This review covers a nanobody built against a DNA-binding transcriptional regulator of the MarR family from Alphaproteobacteria. Both the structures and the outcomes described here are computed; no binding has been measured. Residues are numbered sequentially along each chain shown, so the nanobody numbers do not follow an antibody scheme.

Target sequence: MVPEERLIQWMEALEAYARDWDKVFEGHPHYFTQEYWYLFVGVVTSAWEGRSLTINAACQMMKTGSARTREDRLKKAVQDGYLLKVRSESDRRTTYVMPSEMLESKIRGHLERTYLRTAEAFLPHQKNGQA

Starting nanobody: QVKLEESGGGLVQAGGSLRLSCAASGSISRNTIMGWFRQAPGKEREFVADIILLINQPYYADSVKGRFTIYRDNYKNTVYLQMNSLKPEDTAVYYCNAEDYEQKKKYWGQGTQVTVSS

In silico complex, binder last:
Amino acid sequence: MVPEERLIQWMEALEAYARDWDKVFEGHPHYFTQEYWYLFVGVVTSAWEGRSLTINAACQMMKTGSARTREDRLKKAVQDGYLLKVRSESDRRTTYVMPSEMLESKIRGHLERTYLRTAEAFLPHQKNGQA
Amino acid sequence: QVKLEESGGGLVQAGGSLRLSCAASGSISRNTIMGWFRQAPGKEREFVADIILLINQPYYADSVKGRFTIYRDNYKNTVYLQMNSLKPEDTAVYYCNAEDYEQKKKYWGQGTQVTVSS
Repeated sequence: MVPEERLIQWMEALEAYARDWDKVFEGHPHYFTQEYWYLFVGVVTSAWEGRSLTINAACQMMKTGSARTREDRLKKAVQDGYLLKVRSESDRRTTYVMPSEMLESKIRGHLERTYLRTAEAFLPHQKNGQA
Repeated sequence: QVKLEESGGGLVQAGGSLRLSCAASGSISRNTIMGWFRQAPGKEREFVADIILLINQPYYADSVKGRFTIYRDNYKNTVYLQMNSLKPEDTAVYYCNAEDYEQKKKYWGQGTQVTVSS
């Protein structure tokens, strides 16, 4: 059984993760939702893995909302410069969703900061010896 | 200002191979699609192959699948088109193209002649 003190410490790390997300999108509270977390992290990590995403596949990363609502979320992210719609001439009917350089940088920074904070707090053999 | 410089064209016998190169000078983003179009005399320019640089994803026209391979240099904004099993029908001027989706700009090279003799 995990002690309550340890669970409280874990909850504080999760809150810090969420606050870091809010700070990344400071001034743009529309993006504070879990649905945009699914979308942005999913699109960025897919690109890191070398996978293309269709518009439909990107929309399916979001867990809630009608097809129109998911498309509107994606449209807003494209309008704000976070996502890009790209097309190969090979298949002019297929539009792929890619992270902009701005979004990739923001998500990379978010993940790195929160990973390192968590590692420092919860990985004992990484304490004190990791600069 | 981005400039595209093609190289590697020439004369080759049917069944032979050539490798085209396209180097982009200047700053293009990782969200760029680079690729090749070709134009034979009296015909419209047609798509050959392209690659989405960010994810290293290639695409091909049906007429070249299995014979041509597009790939990128991991350290430069350069793409290559390896053309194998060349046919006289592949004779054309090959143009490099880049579409930078961050900058919303398209670029074209000057073209390089590929001639495949019977």

In the modelled complex, the binder sits on two target strands, the loop between them, and parts of nearby helices. From CDR1, R30 makes a backbone hydrogen bond to target E101, N31 packs against L84 and bonds to the backbone of P99, and I33 rests on V86. From CDR2, D50 bonds to S88 and to the backbone of E89, L54 covers P99, I55 packs among A47, G50, S52 and M98, and Y59 packs on S88, S90 and Y96 while bonding to Y96. From CDR3, Y101 lies on K85 and V86 and bonds to the backbone of R87. Its neighbor E102 touches L84, S100 and E101 and bonds to the backbone of E101, although both are negatively charged. Framework residues F37 and F47 pack on E89, and F47 also reaches S90.

The first variant carries two CDR2 substitutions, D50R and Y59H. D50 supplies the bonds to target S88 and the E89 backbone; Y59 supplies the packing on S88, S90 and Y96 and the bond to Y96. Introduced together into the best design so far, they are predicted to produce a large loss in binding to the target, and they are not kept. The model finds no reliable placement for either new side chain. Arginine reverses the charge of D50 and is much larger, which probably disturbs this polar contact, but the effects of the two substitutions cannot be separated.

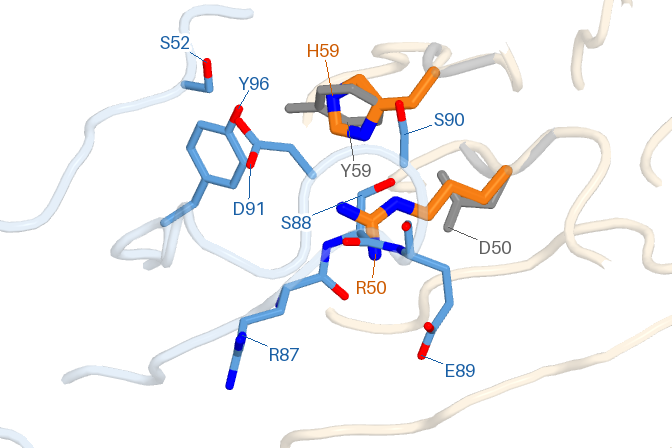
Close-up of D50R and Y59H, laid onto the earlier design's pose, near target S88, E89 and Y96, with old side chains gray, new ones orange and target residues blue. Throughout, dashed lines are the polar contacts of just the one model drawn; some don't hold up in repeat predictions, and the text doesn't count them.

The next variant combines S29H in CDR1 with L54M in CDR2. S29 only grazes target E101, while L54 packs on P99. When compared with the best design so far, the pair is predicted to give much looser binding, and the design stays as it was. No dependable pose emerges. Methionine, like leucine, is nonpolar, and S29 has little contact to lose, so the contacts do not explain the size of the drop or show which substitution causes it.

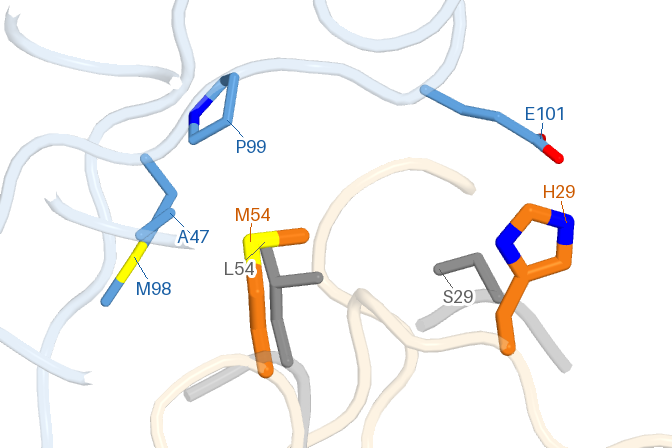
Close-up of S29H and L54M, with target A47, M98, P99 and E101.

S29N changes the same CDR1 position by itself. The serine it replaces makes only that marginal contact with target E101. Placed in the best design so far, S29N is expected to shift binding to the target very unfavorably, and serine remains. Again the modelled pose cannot be trusted. Asparagine is larger than serine, so crowding is possible, but a contact this slight does not account for so large an effect.

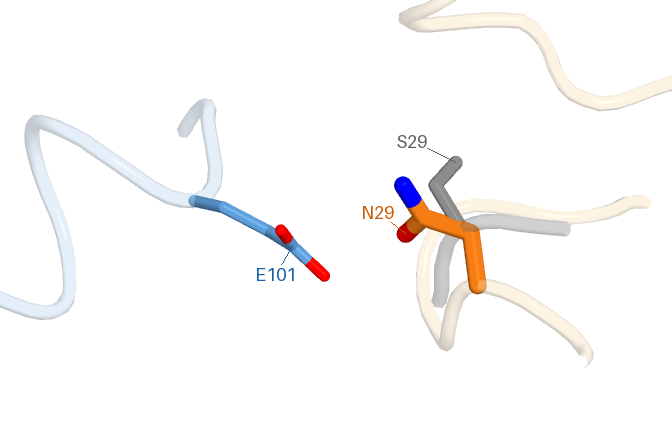
Close-up of S29N beside target E101.

A further variant pairs I33Y in CDR1 with D50S in CDR2. I33 packs on target V86; D50 holds S88 and the E89 backbone through hydrogen bonds. Introduced into the best design so far, the two substitutions produce a large predicted loss in binding to the target and are set aside. The complex no longer has a confident arrangement. Tyrosine is far bulkier than isoleucine, and serine lacks aspartate's charge; either change could contribute, and the variant does not tell them apart.

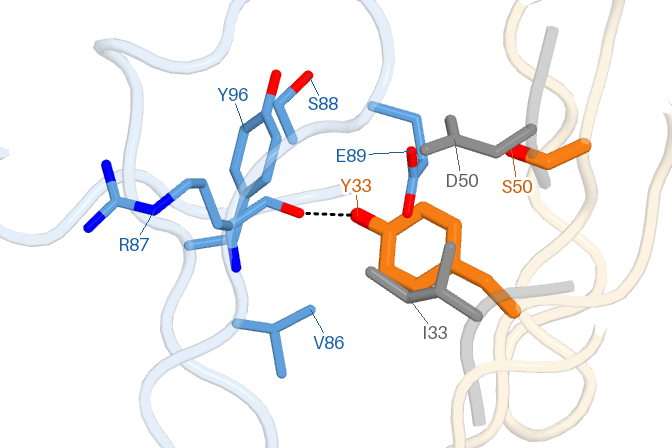
Close-up of I33Y and D50S, with target V86, R87, S88, E89 and Y96.

N31E places an acid in CDR1, where N31 packs on target L84 and bonds to the backbone of P99. This substitution, compared with the best design so far, is predicted to produce much looser binding, so asparagine stays. The model offers no credible pose for the glutamate. A likely reason is charge: the neutral asparagine gives way to a negative side chain in a region that already contains target E101.

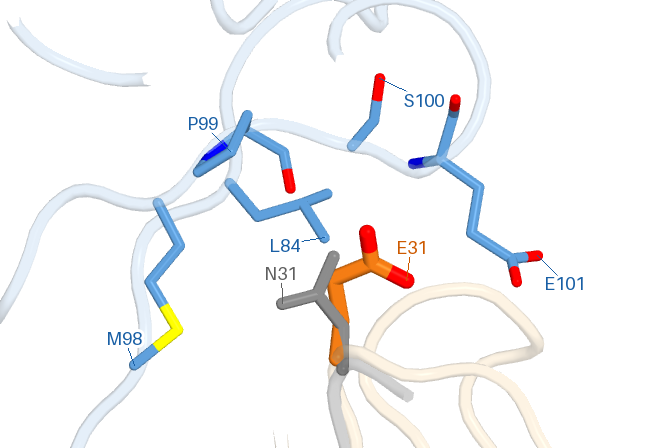
Close-up of N31E, with target L84, M98, P99, S100 and E101.

E102R reverses a charge in CDR3. E102 packs on target L84, S100 and E101 and bonds to the backbone of E101, with the two acids lying close together. When placed in the best design so far, arginine shifts predicted binding strongly in the unfavorable direction, and the glutamate is retained. The interface is not confidently modelled. On charge alone, arginine might be expected to suit E101, so the removal of like charges is evidently not enough; losing the glutamate's bond to the backbone may matter more.

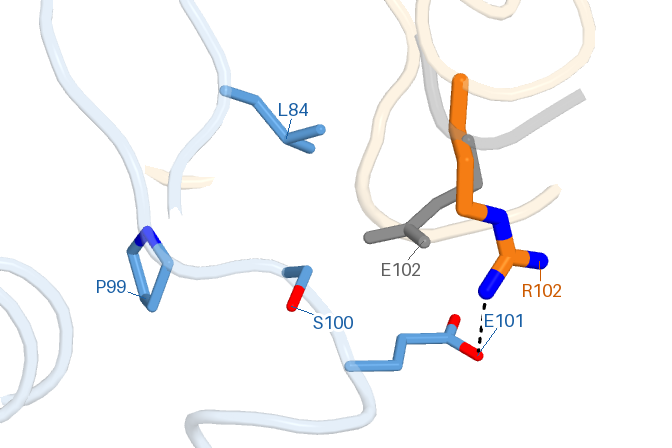
Close-up of E102R, with target L84, P99, S100 and E101.

Y101F removes only a hydroxyl group from CDR3. Y101 packs on target K85 and V86 and bonds to the backbone of R87. Introduced into the best design so far, this substitution produces no net change in predicted binding to the target, and tyrosine is kept. F101 still packs on V86, but the contact with K85 and the bond to R87 disappear, as does D50's bond to the backbone of E89. The retained aromatic ring may be what preserves the interface, though the contacts alone would suggest some cost.

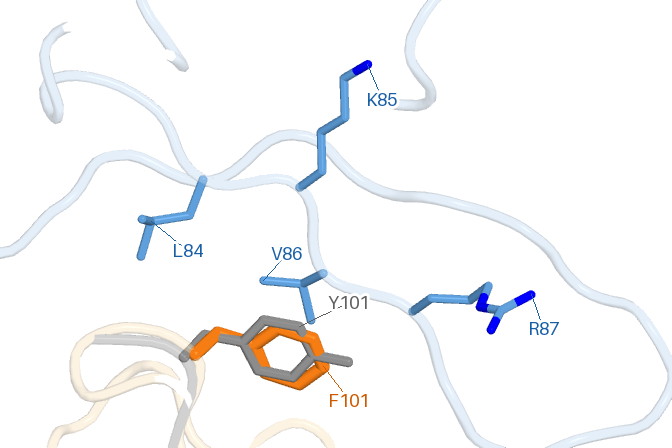
Close-up of Y101F, with target L84, K85, V86 and R87.

I33T puts a smaller, polar side chain in CDR1, replacing the isoleucine that packs on target V86. Compared with the best design so far, the variant is predicted to give tighter binding, and T33 is carried forward. T33 bonds to the backbone of R87, while the binder's I52 now packs on V86 and Y96. Binder E99 also comes near target E89, an unfavorable pairing of like charges. The likely reason for the gain is size: a smaller residue at 33 may leave room for I52 to settle against the target.

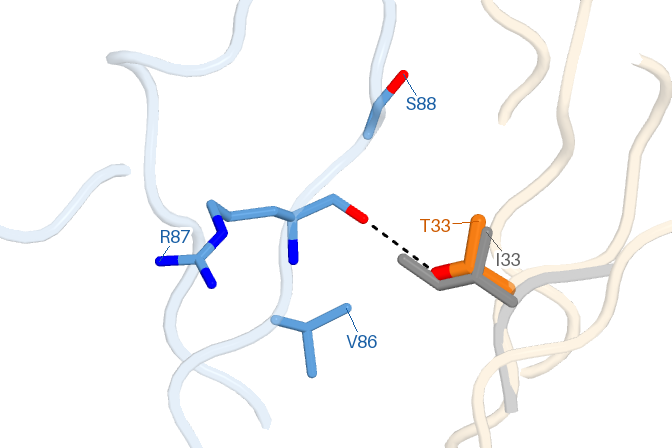
Close-up of I33T, with target V86, R87 and S88.

I55Q, in CDR2, is made with T33 in place. I55 packs on target A47, G50, S52 and M98. Placed in the best design so far, the substitution shifts predicted binding to the target unfavorably, and isoleucine stays. Q55 bonds to S52 but no longer has the packing contacts. The polar side chain probably suits this largely nonpolar setting less well, and one hydrogen bond does not appear to compensate.

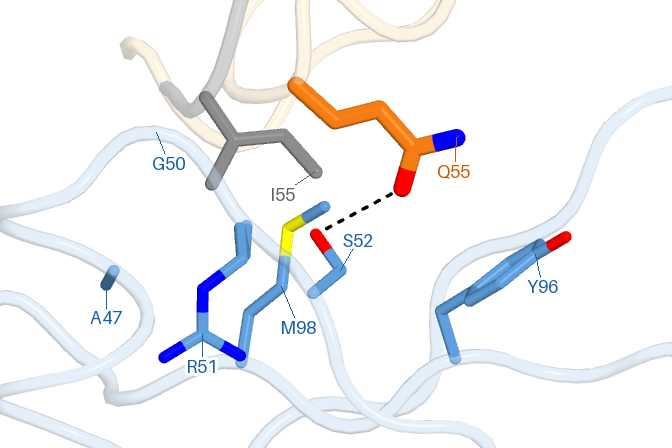
Close-up of I55Q, with target A47, G50, R51, S52, Y96 and M98.

The next variant changes two neighbors in CDR2, L54I and I55L. L54 now packs on target M98 and P99, and I55 on A47, G50, S52 and M98. Introduced together, they produce a predicted loss in binding to the target, and neither is kept. I54 touches only M98; L55 touches S52, Y96 and M98. Elsewhere, I52 loses M98, Y59 loses S90 and Y101 loses K85. All four side chains are nonpolar, so a difference in shape is the likelier cause, but the two positions cannot be judged separately.

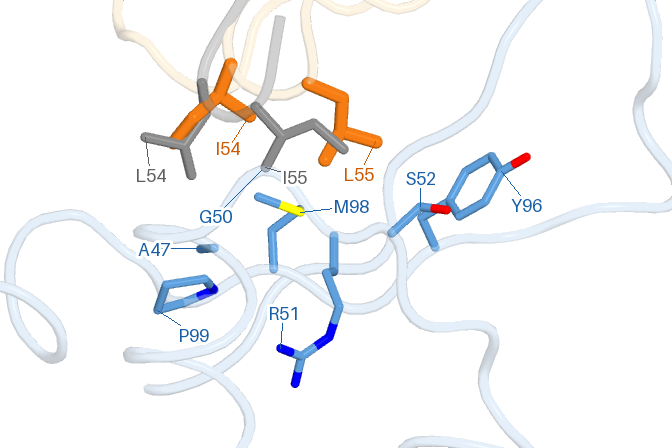
Close-up of L54I and I55L, with target A47, G50, R51, S52, Y96, M98 and P99.

I55V trims the same CDR2 side chain, which packs on target A47, G50, S52 and M98. When compared with the best design so far, the variant has tighter predicted binding, and V55 is carried forward. V55 packs on A47, G50, R51 and M98, exchanging S52 for R51. Valine remains nonpolar but is smaller, which may fit this spot better; the contacts are too similar to settle the matter.

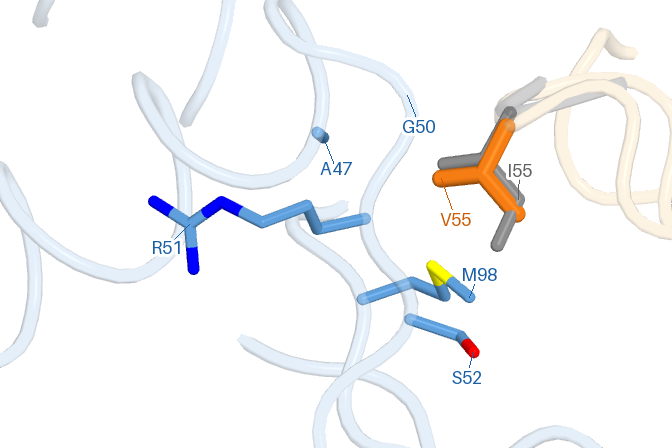
Close-up of I55V, with target A47, G50, R51, S52 and M98.

E102F returns to the CDR3 glutamate that packs on target L84, S100 and E101 and bonds to the backbone of E101. Placed in the best design so far, phenylalanine shifts predicted binding to the target very unfavorably, and E102 remains. No convincing pose is recovered. Phenylalanine removes the like charge near E101, but its side chain cannot make the glutamate's hydrogen bond, a plausible reason for the loss.

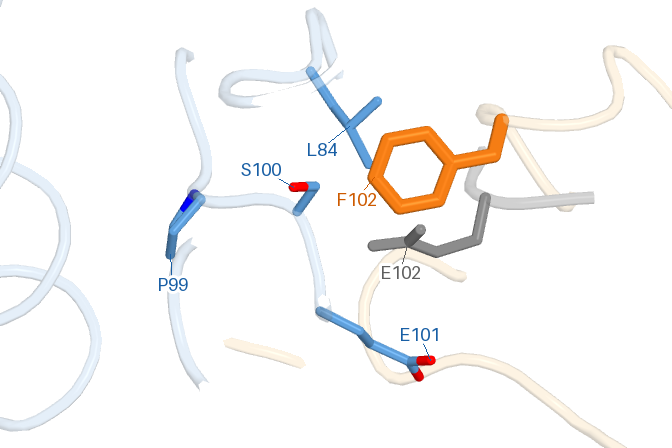
Close-up of E102F, laid onto the earlier design's pose, with target L84, P99, S100 and E101.

Y101R replaces the CDR3 tyrosine that packs on target K85 and V86 and bonds to the backbone of R87. Introduced into the best design so far, it produces a large predicted loss in binding to the target, and tyrosine stays. The arginine has no confident position at the interface. Its positive charge would lie in a region containing K85, so repulsion is a likely contributor.

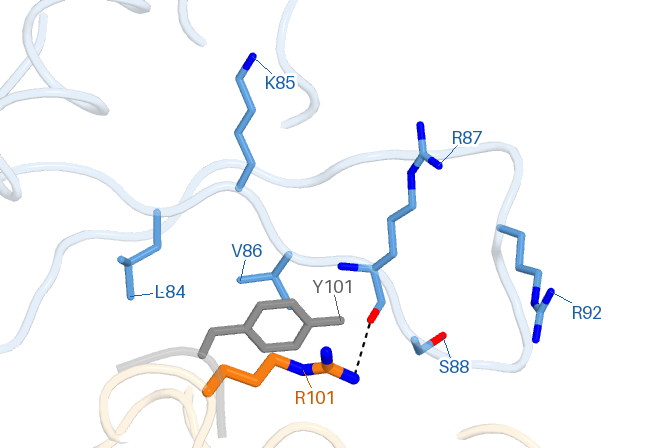
Close-up of Y101R, with target L84, K85, V86, R87, S88 and R92.

Another variant joins L54W in CDR2 with E99R in CDR3. L54 now packs on target A47, M98 and P99, while E99 sits near the like-charged E89. Compared with the best design so far, the pair is predicted to produce tighter binding, and both substitutions are carried forward. W54 keeps those three contacts and adds E104; R99 forms a salt bridge with E89. R30 gains a backbone hydrogen bond and a salt bridge to E101, while I52 loses M98. The larger aromatic surface and the reversed charge both suit their surroundings, but their shares of the gain are unknown.

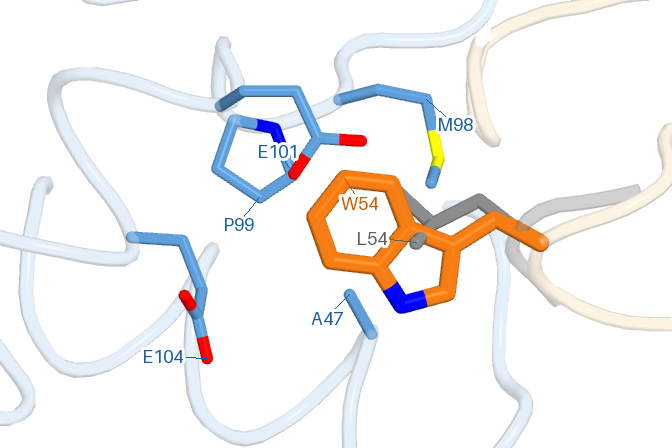
Close-up of L54W, with target A47, M98, P99, E101 and E104.

The variant that follows combines V55Q in CDR2 with E102K in CDR3. V55 packs on target A47, G50, R51 and M98; E102 packs on L84, S100 and E101 and bonds to the backbone of E101. When placed in the best design so far, the two shift predicted binding strongly against the design, and both are dropped. No reliable interface is modelled. Glutamine gives up a nonpolar side chain and lysine reverses a charge, but the result belongs to the pair.

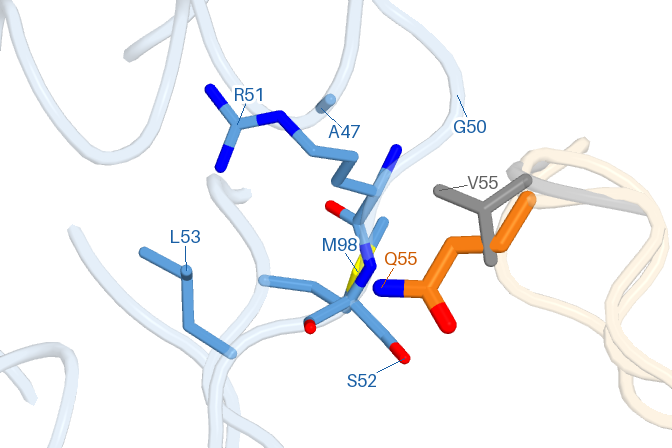
Close-up of V55Q, laid onto the earlier design's pose, with target A47, G50, R51, S52, L53 and M98.

Y101Q tests a neutral, polar replacement for the tyrosine that packs on target K85 and V86 and bonds to the backbone of R87. Introduced into the best design so far, it produces a predicted loss in binding to the target, and Y101 is retained. Q101 packs only on V86, while R99 gains packing on E89. The absence of an aromatic ring is a likely reason: phenylalanine here also kept only V86, yet held its ground in an earlier version of the design.

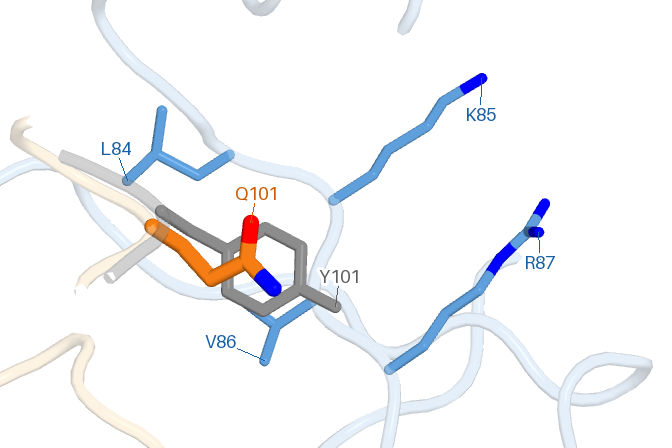
Close-up of Y101Q, with target L84, K85, V86 and R87.

A two-part CDR1 and CDR2 variant carries R30S and V55I. R30 now makes a backbone hydrogen bond to target E101, packs on it, and forms salt bridges with E101 and E104; V55 packs on A47, G50, R51 and M98. Compared with the best design so far, the variant is predicted to have equivalent binding, and it is not adopted. The binder takes a different pose, with S30 bonding to E89 through both backbone and side chain and I55 making no lasting contact. Because the whole arrangement shifts, the result says little about either residue in the original pose.

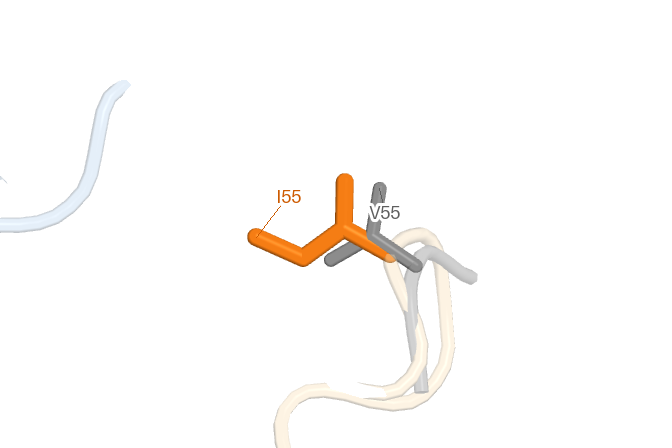
Close-up of V55I, with the old binder laid onto the new pose and no target residue close enough to be drawn.

The variant with T33V in CDR1 and L53W in CDR2 changes one contacting residue and one that has no steady target contact. T33 bonds to the backbone of target R87. Placed in the best design so far, the pair leaves predicted binding to the target where it was, and the design is unchanged. V33 makes only marginal contact with V86, R87 and S88, W53 still finds no steady partner, and R99 gains packing on E89. Valine is also smaller than isoleucine, so modest size at 33 may matter more than the hydrogen bond, though L53W clouds that reading.

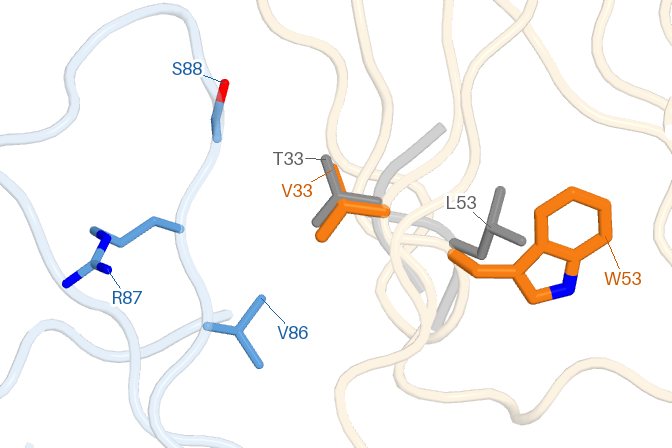
Close-up of T33V and L53W, with target V86, R87 and S88.

The overall best design carries I33T, I55V, L54W and E99R, and its predicted binding is far better than that of the starting nanobody.

Final nanobody: QVKLEESGGGLVQAGGSLRLSCAASGSISRNTTMGWFRQAPGKEREFVADIILWVNQPYYADSVKGRFTIYRDNYKNTVYLQMNSLKPEDTAVYYCNARDYEQKKKYWGQGTQVTVSS

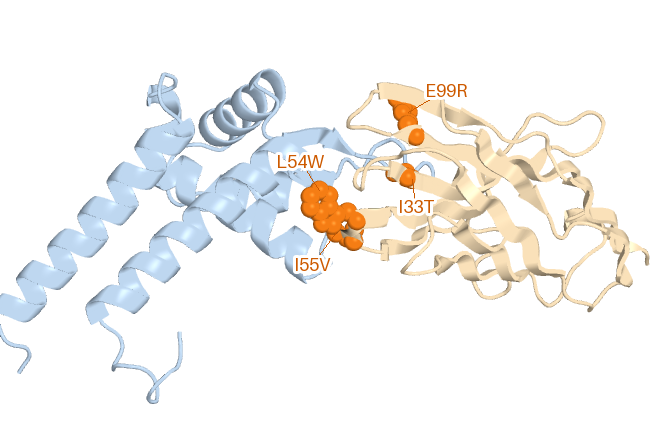
The whole final complex, with the target pale blue, the binder pale orange, and side chains that differ from the start shown as orange spheres.

For this target, the predictions favor a nonpolar CDR2 patch over A47, M98 and P99. Position 55 favors a compact, nonpolar side chain: valine does better than isoleucine, and glutamine alone does worse. Tryptophan at 54 is promising, but its gain arrives with E99R. Arginine at 99 offers a sensible charge match for target E89, with the same caution.

Around the strands and their connecting loop, position 101 favors an aromatic residue: tyrosine and phenylalanine are predicted to be equivalent, glutamine is worse and arginine much worse. At 33, threonine is preferred to isoleucine, and a small side chain seems sufficient; the poor result with tyrosine is confounded by D50S. Keeping D50 and Y59 is prudent given their polar contacts, although neither has been tested alone.

Near target E101, the predictions favor keeping E102 despite the like charge, since both arginine and phenylalanine do much worse there. N31 should not become glutamate, and S29 should not become asparagine, even though S29's contacts do not reveal why. R30 has well-matched charges with E101 and E104, but its value remains unproven because its only substitution comes with another change and a different pose. The general advice is to fill the nonpolar patch, match charge at E89, keep an aromatic residue over V86, and avoid adding positive charge beside K85.